The target is a bacterial Rrf2 family transcriptional regulator.

Target sequence: MSTNSRFTVAIHILTLLAHGGGEQMTSEYIAGSVNTHPVVIRRLLALLRDARLVTSQVGVGGGWQLMRSPKGITLRDIYRAVEGGPLFPLHSNTPNPRCPVGSTIQSALTGHFEEAQLALEKNLERTTVADLVQEVGALAR

Starting minibinder sequence: MSEERKERFKRMVREAARENPEAFDEEFDALQEVYSDEEWDEVLEDEEFLREISRYLREWEEERRRRR

Modelled complex:
Amino acid sequence: MSTNSRFTVAIHILTLLAHGGGEQMTSEYIAGSVNTHPVVIRRLLALLRDARLVTSQVGVGGGWQLMRSPKGITLRDIYRAVEGGPLFPLHSNTPNPRCPVGSTIQSALTGHFEEAQLALEKNLERTTVADLVQEVGALAR
Amino acid sequence: MSEERKERFKRMVREAARENPEAFDEEFDALQEVYSDEEWDEVLEDEEFLREISRYLREWEEERRRRR
């Protein structure tokens, strides 16, 4: 799985768990739906667990299940759980401080990038996992 | 990440899947705290490695079911 699709796969995982009515699912079963390797699913499940969106049963035959109601999980919750850092990171190296542009460009961009980040997050708050379960059901008919 | 560190990471995952599959989840969780998201992304891009790990875990689960 490409790192560019972590968000999409995480949404898929949670929508699948919600569609199953809250029943436990193994990473192997989930990987079959996503069509990827179980270890990739397991990595994303760990991130989602750290964000308290899923939980697992310990022991033999353990599986994964939602920790919150699908109506209480937004796409923003998922985004923050699996996407690290800002939407548009600034330069990894400090620009040349002796250049007028180099010394000021990061400060000039910060507000613009923060506004873009907030707009993205506001948009993602509008859709819940429950909404996706309904939408998927309608499209599958 | 250096090639030596990347090979150590893959080895730890491989050994967990192959040598201690019943404890794979616990050992895998421990690695979450050792390696960064970027290091995880890099290792999880190696399709041949992923197929190898998946095969070990699948073979163990199939063997376990036949014996129990």
């Amino acid at each position: 799985m490409s790192t560019n699709s972590r968000f999409t796969v995480a949404i898929h995982i949670l929508t699948l768990l919600a569609h199953g009515g809250g029943e436990q699912m193994t990473s192997e079963y989930i990987a079959g739906s996503v069509n990827t390797h179980p270890v990739v699913i397991r990595r994303l499940l760990a991130l989602l667990r750290d964000a308290r969106l899923v939980t697992s049963q310990v022991g033999v035959g353990g599986g994964w299940q939602l920790m919150r109601s699908p109506k209480g999980i937004t796409l923003r919750d998922i985004y923050r759980a699996v996407e690290g850092g800002p939407l548009f990171p600034l330069h990894s190296n400090t620009p040349n401080p002796r250049c007028p542009v180099g010394s000021t460009i990061q400060s000039a961009l910060t507000g613009h990038f923060e506004e873009a980040q907030l707009a993205l997050e506001k948009n993602l708050e509008r859709t819940t996992v429950a909404d996706l379960v309904q939408e998927v059901g309608a499209l599958a008919r | 990440m250096s090639e030596e560190r990347k090979e150590r990471f893959k080895r730890m995952v491989r050994e967990a899947a192959r040598e201690n599959p019943e404890a794979f989840d616990e050992e895998f969780d421990a690695l979450q705290e050792v390696y960064s998201d970027e290091e995880w992304d890099e290792v999880l891009e190696d399709e041949e490695f992923l197929r190898e790990i998946s095969r070990y875990l699948r073979e163990w689960e199939e063997e376990r079911r036949r014996r129990r």

All structures and effects on binding here are computed predictions, plausible but unmeasured.

## Variant 1: D29N+L50E

With D29N+L50E in place, the binder is predicted to hold the target far more loosely. In the starting design, binder D29 forms salt bridges with target R42 and R49, while binder L50 rests against target H37 and V40. The variant cannot be placed reliably on the target. Removing a paired charge and pushing a carboxylate against a valine could both contribute. The starting design remains the baseline.

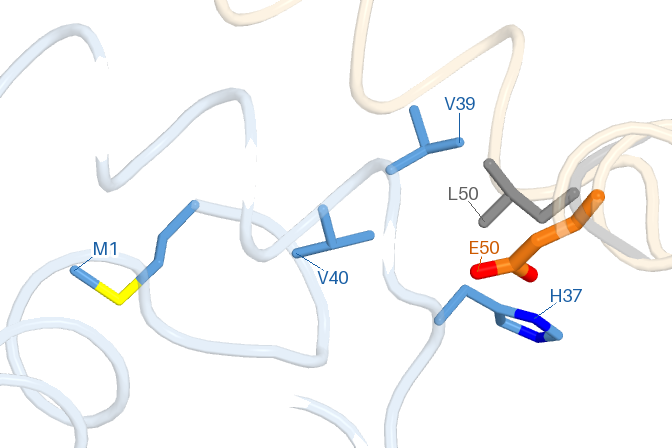
L50E near target M1, H37, V39 and V40, with the old side chain gray, the new one orange and target residues blue. In every panel, a dashed line is a polar contact in that particular model; the discussion ignores those that don't recur across predictions.

## Variant 2: F28L+D37N

Applied to this binder, F28L+D37N is predicted to benefit binding. Binder F28 lies against target V39, R42 and R43, whereas the smaller leucine only grazes V39 and R42. At binder position 37, a salt bridge to target R43 becomes a hydrogen bond, and the asparagine adds packing against target R6. A neutral amide may fit better between these arginines, though either substitution could supply the gain. Both enter the baseline.

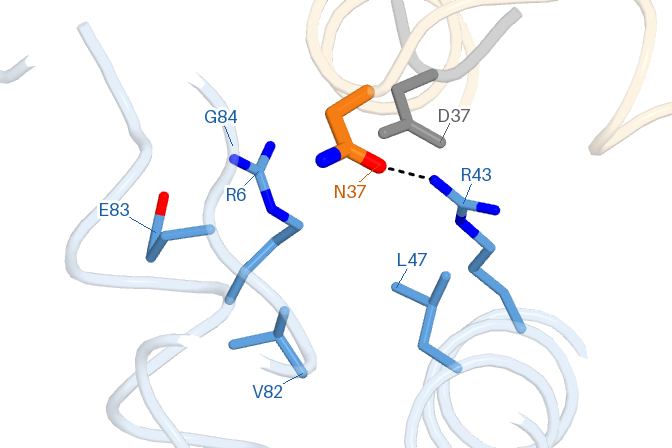
D37N with target R6, R43, L47, V82, E83 and G84.

## Variant 3: E45R+S54E

The E45R+S54E variant is one to drop, with far worse predicted binding. Binder position 45 goes from no stable contact to brushing target T3. Glutamate at 54 keeps the serine's hydrogen bond to target H37 and reaches P38, while binder L50 gains contact with target V39. These added contacts do not explain the loss, and they show that touching more of the target need not improve a design.

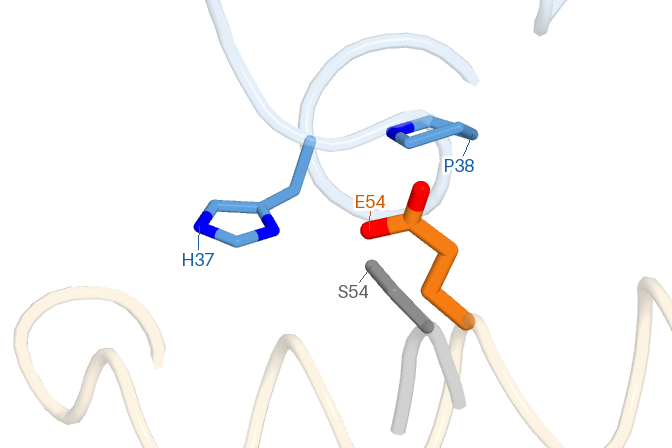
S54E beside target H37 and P38.

## Variant 4: L50H+R64K

The change is L50H+R64K, and the modelled hold on the target is much looser. In the baseline, binder L50 covers target H37 and V40, and binder R64 only skims target V60. No dependable binding arrangement emerges for the variant, which is discarded. Both polar replacements of L50 have now accompanied this result, suggesting that the patch prefers a nonpolar partner, although neither is tested alone.

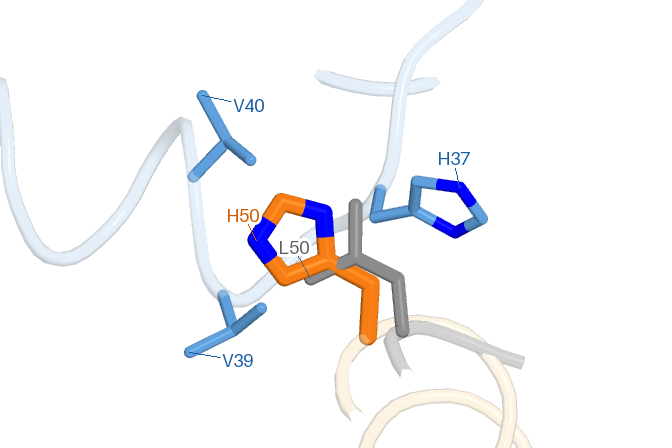
L50H with target H37, V39 and V40.

## Variant 5: L28A+Q32E

Swapping in L28A+Q32E is expected to leave a weaker binder. Alanine at binder position 28 still meets target R42, but the binder shifts on the target. Binder Q32 lies along target R43 and hydrogen-bonds to it, while the glutamate sits against target A46 instead. An acid placed near an arginine evidently need not form a salt bridge, and the lost R43 bond may account for the decline. The baseline stands.

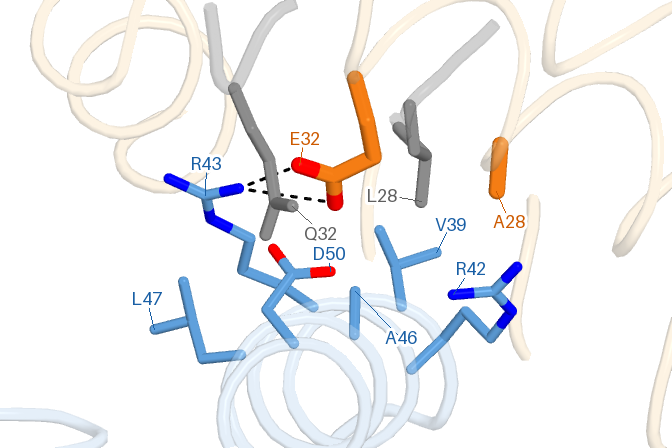
L28A+Q32E among target V39, R42, R43, A46, L47 and D50.

## Variant 6: N37L+R51K

After N37L+R51K, the binder shows a loss in predicted affinity relative to the baseline. Lysine at binder position 51 contacts target H37 as the arginine does. Leucine at 37 stays against target R6 and adds L47, but its side chain cannot hydrogen-bond to R43. That missing bond is the likelier cause, with nonpolar contact apparently a poor replacement. Neither substitution is kept.

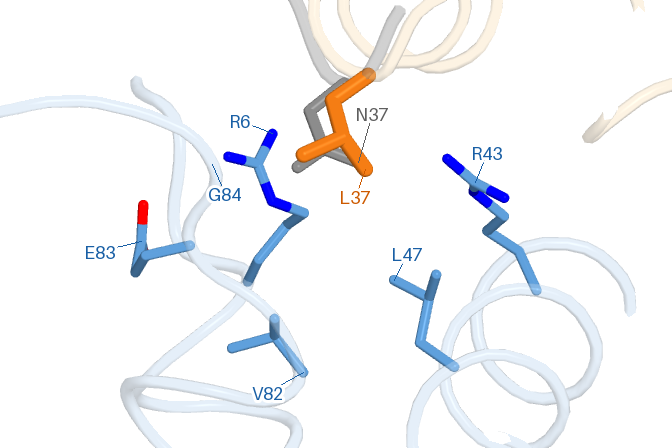
N37L with target R6, R43, L47, V82, E83 and G84.

## Variant 7: E22S+F24T

Once E22S+F24T is introduced, the binder is modelled as binding much more loosely. Binder E22, in a loop, loses its glancing contact with target V60, and position 24 on helix 2 loses its packing against target V39. The binder repositions, bringing its E61 close to the like-charged target E28. Threonine is probably too short to replace the phenyl ring as a hydrophobic support. The baseline is unchanged.

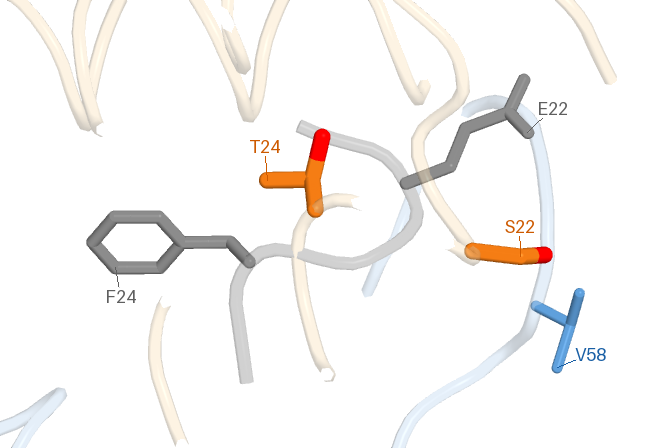
E22S+F24T near target V58, with the old binder superimposed on the new pose.

## Variant 8: W40P+E61W

W40P+E61W is predicted to be highly detrimental to binding. In the baseline, binder W40 lies against target R43, while binder E61 has no persistent partner. The variant finds no convincing position on the target and is rejected. Proline removes a broad aromatic face well suited to arginine and may also disrupt helix 3, which makes W40P the stronger suspect.

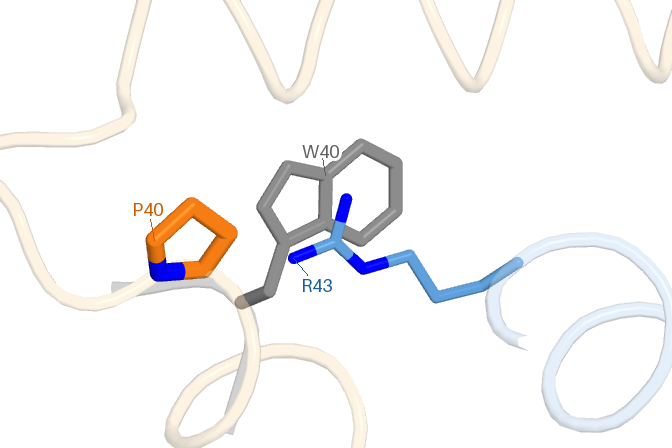
W40P beside target R43, with the variant superimposed on the baseline pose.

## Variant 9: Q32W+D41L

The Q32W+D41L variant is set aside, since its computed binding is far worse. It removes the side chains behind two polar links, the hydrogen bond from binder Q32 to target R43 and the salt bridge from binder D41 to target R6. The resulting complex is too uncertain to read for contacts. Hydrophobic replacements may leave those arginines unsatisfied, and tryptophan may also be too bulky.

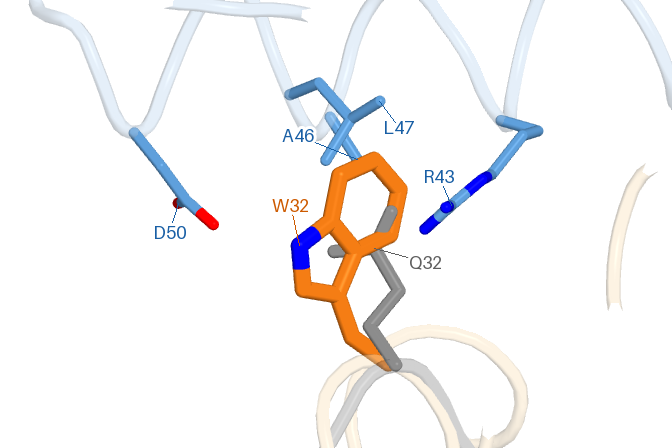
Q32W with target R43, A46, L47 and D50, with the variant overlaid on the baseline pose.

## Variant 10: F24Y+N37W

With the change F24Y+N37W, the predicted grip on the target is much looser. Binder F24 normally meets target V39, and binder N37 lies against target R6 while hydrogen-bonding to R43. The variant has no trustworthy docked arrangement. An indole could crowd the asparagine's site, or the tyrosine hydroxyl could be poorly accommodated near the valine. Neither substitution goes forward.

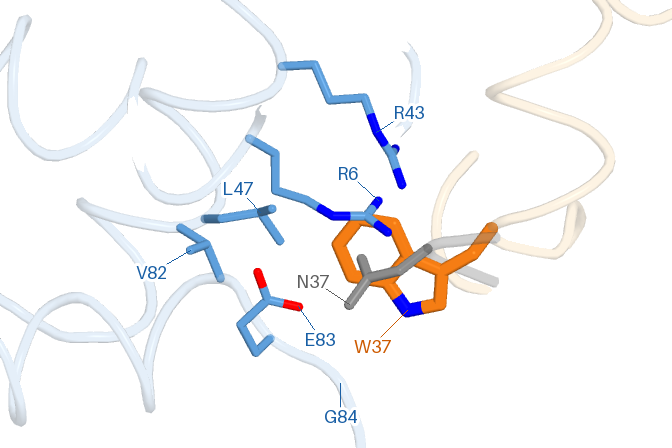
N37W with target R6, R43, L47, V82, E83 and G84.

## Variant 11: N37Q+E45H

Swapping in N37Q+E45H yields a binder predicted to be weaker. Glutamine at binder position 37 remains against target R6, but trades the R43 hydrogen bond for bonds to the backbone of target V82 and G84. Binder H45 newly contacts and hydrogen-bonds to target N4. As with N37L, the added contacts may fail to compensate for releasing R43, so the amide's reach seems to matter. The baseline is retained.

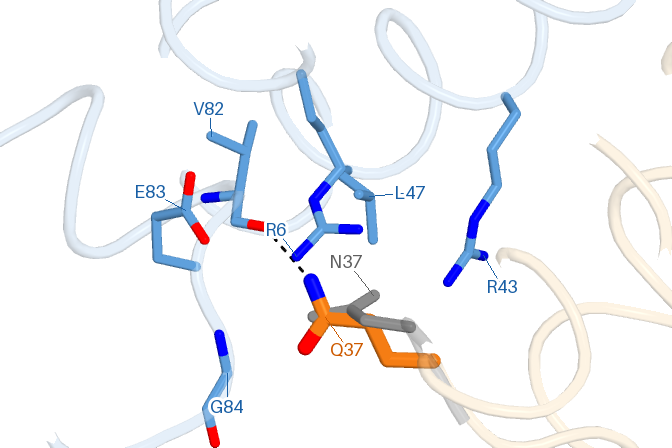
N37Q with target R6, R43, L47, V82, E83 and G84.

## Variant 12: L28V+D41S

After L28V+D41S, computed affinity falls far below that of the baseline. Binder L28 makes only light contact with target V39 and R42, whereas binder D41 pairs with target R6. No reliable complex is obtained, and the pair is dropped. Serine cannot replace the acid's charge, echoing D41L, though valine's lower helix propensity could also contribute.

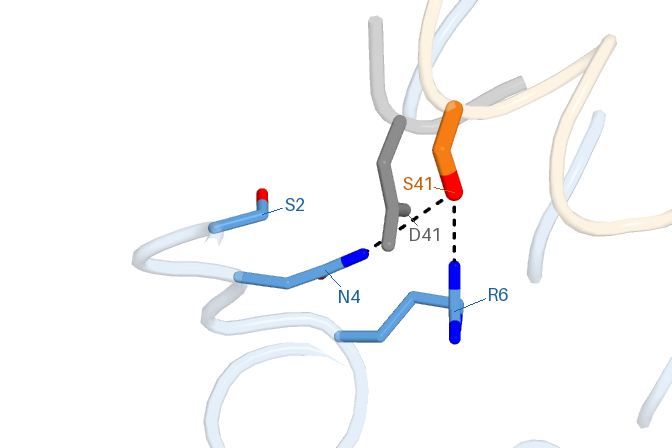
D41S near target S2, N4 and R6.

## Variant 13: Q32N+R64M

Once Q32N+R64M is made, the binder is predicted to bind more tightly. The shorter amide at binder position 32 preserves the hydrogen bond to target R43 and moves its packing from R43 to L47. Binder M64 settles against target V60, a nonpolar residue the arginine only grazes.

Elsewhere, binder D25 gains contact with target W64, and binder N37 bonds to the backbone of target V82. These gains seem to outweigh binder L44 leaving target R43 and binder E61 approaching the like-charged target E28. Both substitutions join the baseline, with their separate contributions unknown.

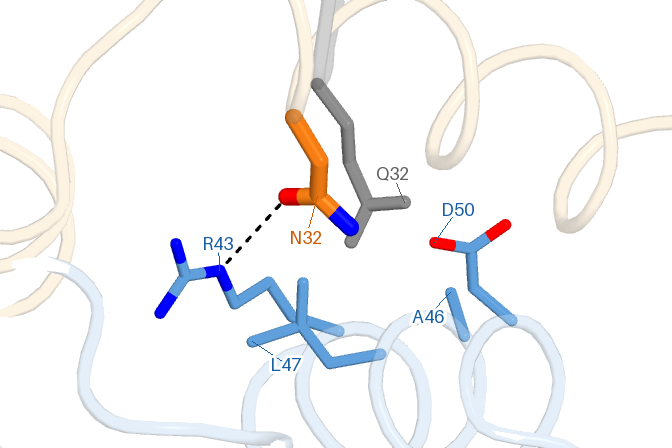
Q32N with target R43, A46, L47 and D50.

## Variant 14: L28F+D41S

Applied to the new baseline, L28F+D41S is predicted to harm binding severely. It replaces binder L28, now resting against target R42, and again removes the acid that pairs with target R6. The binder's placement becomes uncertain, and the variant is discarded. Because the starting design docks with F28, suspicion falls mainly on losing D41, whose every replacement has accompanied a large decline.

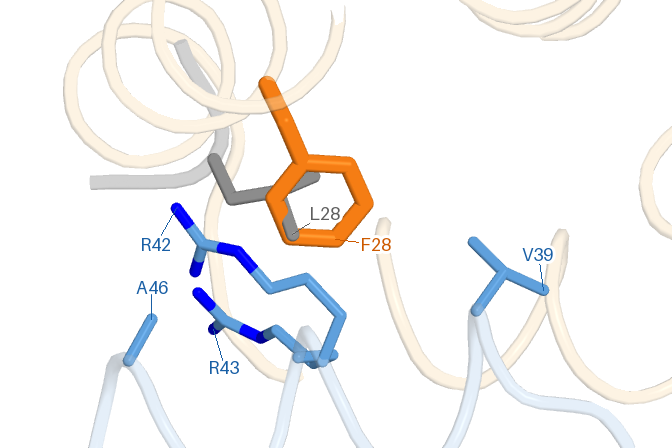
L28F among target V39, R42, R43 and A46.

## Variant 15: P21Q+D25Y

The P21Q+D25Y variant is not kept, as its modelled binding is worse. Binder D25 forms a salt bridge with target R42, makes a backbone hydrogen bond to R49 and lies against W64. Tyrosine instead leans on R42 and hydrogen-bonds to target E28. Binder loop position 21 moves from grazing target R42 to contacting V60.

As the binder shifts, its D29 pairs with target R42 and its L57 meets target P38. However, binder F24 and E61 both lose R42, and binder L50 leaves target V40. The aspartate may therefore help set the alignment of the whole interface.

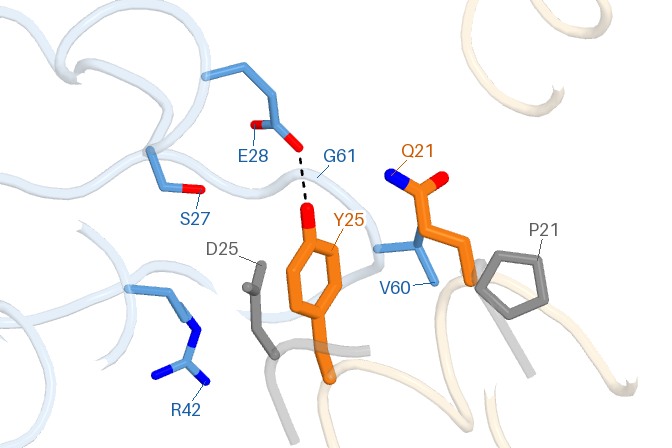
P21Q+D25Y with target S27, E28, R42, V60 and G61, with the old binder superimposed on the new pose.

## Variant 16: N37P+R65P

The change is N37P+R65P, and the expected hold on the target is far looser. Proline at binder position 37 keeps contact with target R6 but gives up the hydrogen bonds to R43 and the V82 backbone. On helix 4, binder position 65 loses its faint contact with target V60, and neighbouring M64 also comes away from that valine, perhaps because proline distorts the helix. The baseline stays.

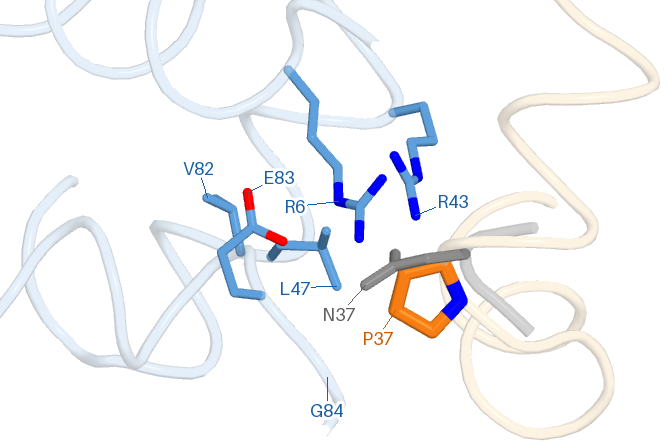
N37P with target R6, R43, L47, V82, E83 and G84.

## Variant 17: E33R+Y35F

Swapping in E33R+Y35F is predicted to make a stronger binder. Neither binder position, 33 on helix 2 or 35 in the following loop, contacts the target consistently before or after. The new contact lies elsewhere, between binder W60 and target V60. An indirect effect on helix arrangement is possible, but local contacts do not explain the gain. Both substitutions are carried forward.

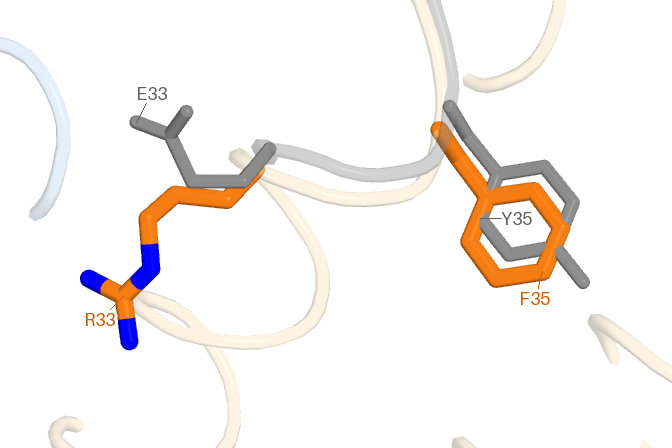
E33R+Y35F on the binder, with no target residue close enough to be drawn.

## The resulting design

The best design overall is variant 17, which carries F28L+Q32N+E33R+Y35F+D37N+R64M. It is predicted to bind far better than the starting design, with a confidently modelled interface.

Final sequence: MSEERKERFKRMVREAARENPEAFDEELDALNRVFSNEEWDEVLEDEEFLREISRYLREWEEEMRRRR

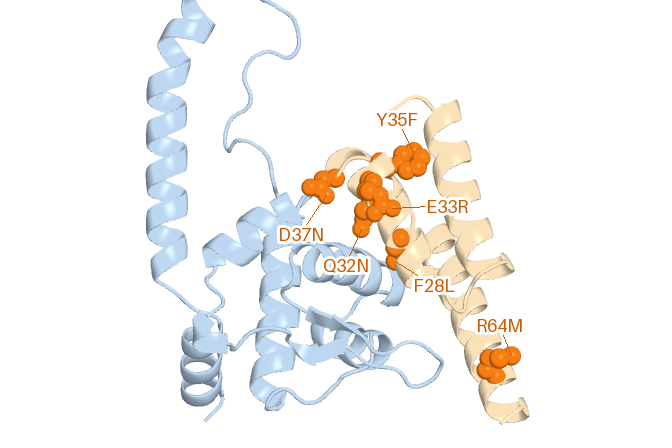
The whole final complex, with the target pale blue, the binder pale orange and side chains that differ from the start as orange spheres.

## What the predictions favor

Because substitutions come in pairs, preferences at single positions are inferences. The predictions favor acids facing three of the target's arginines, with binder D25 pairing with R42, D29 with R49 and D41 with R6. The evidence is strongest for D41. Around target R43, they favor short neutral amides at binder positions 32 and 37, together with the aromatic face of W40. Every variant that gives up either amide's hydrogen bond to R43 fares worse.

Nonpolar contacts complete the interface. Binder F24 and I53 cover target V39, binder L28 meets target R42, and binder W60 and M64 rest against target V60. Binder L50 lies on target H37 and V40, with binder E47 and R51 also engaging that histidine. Binder E61 remains close to target E28, a possible repulsion that no variant tests alone.

The predictions argue against polar residues at binder positions 24 and 50, removal of the acids at 25, 29 and 41, bulky aromatics at 32 and 37, and prolines in the contacting helices. They favor preserving the existing arginine partnerships over adding contacts at their expense.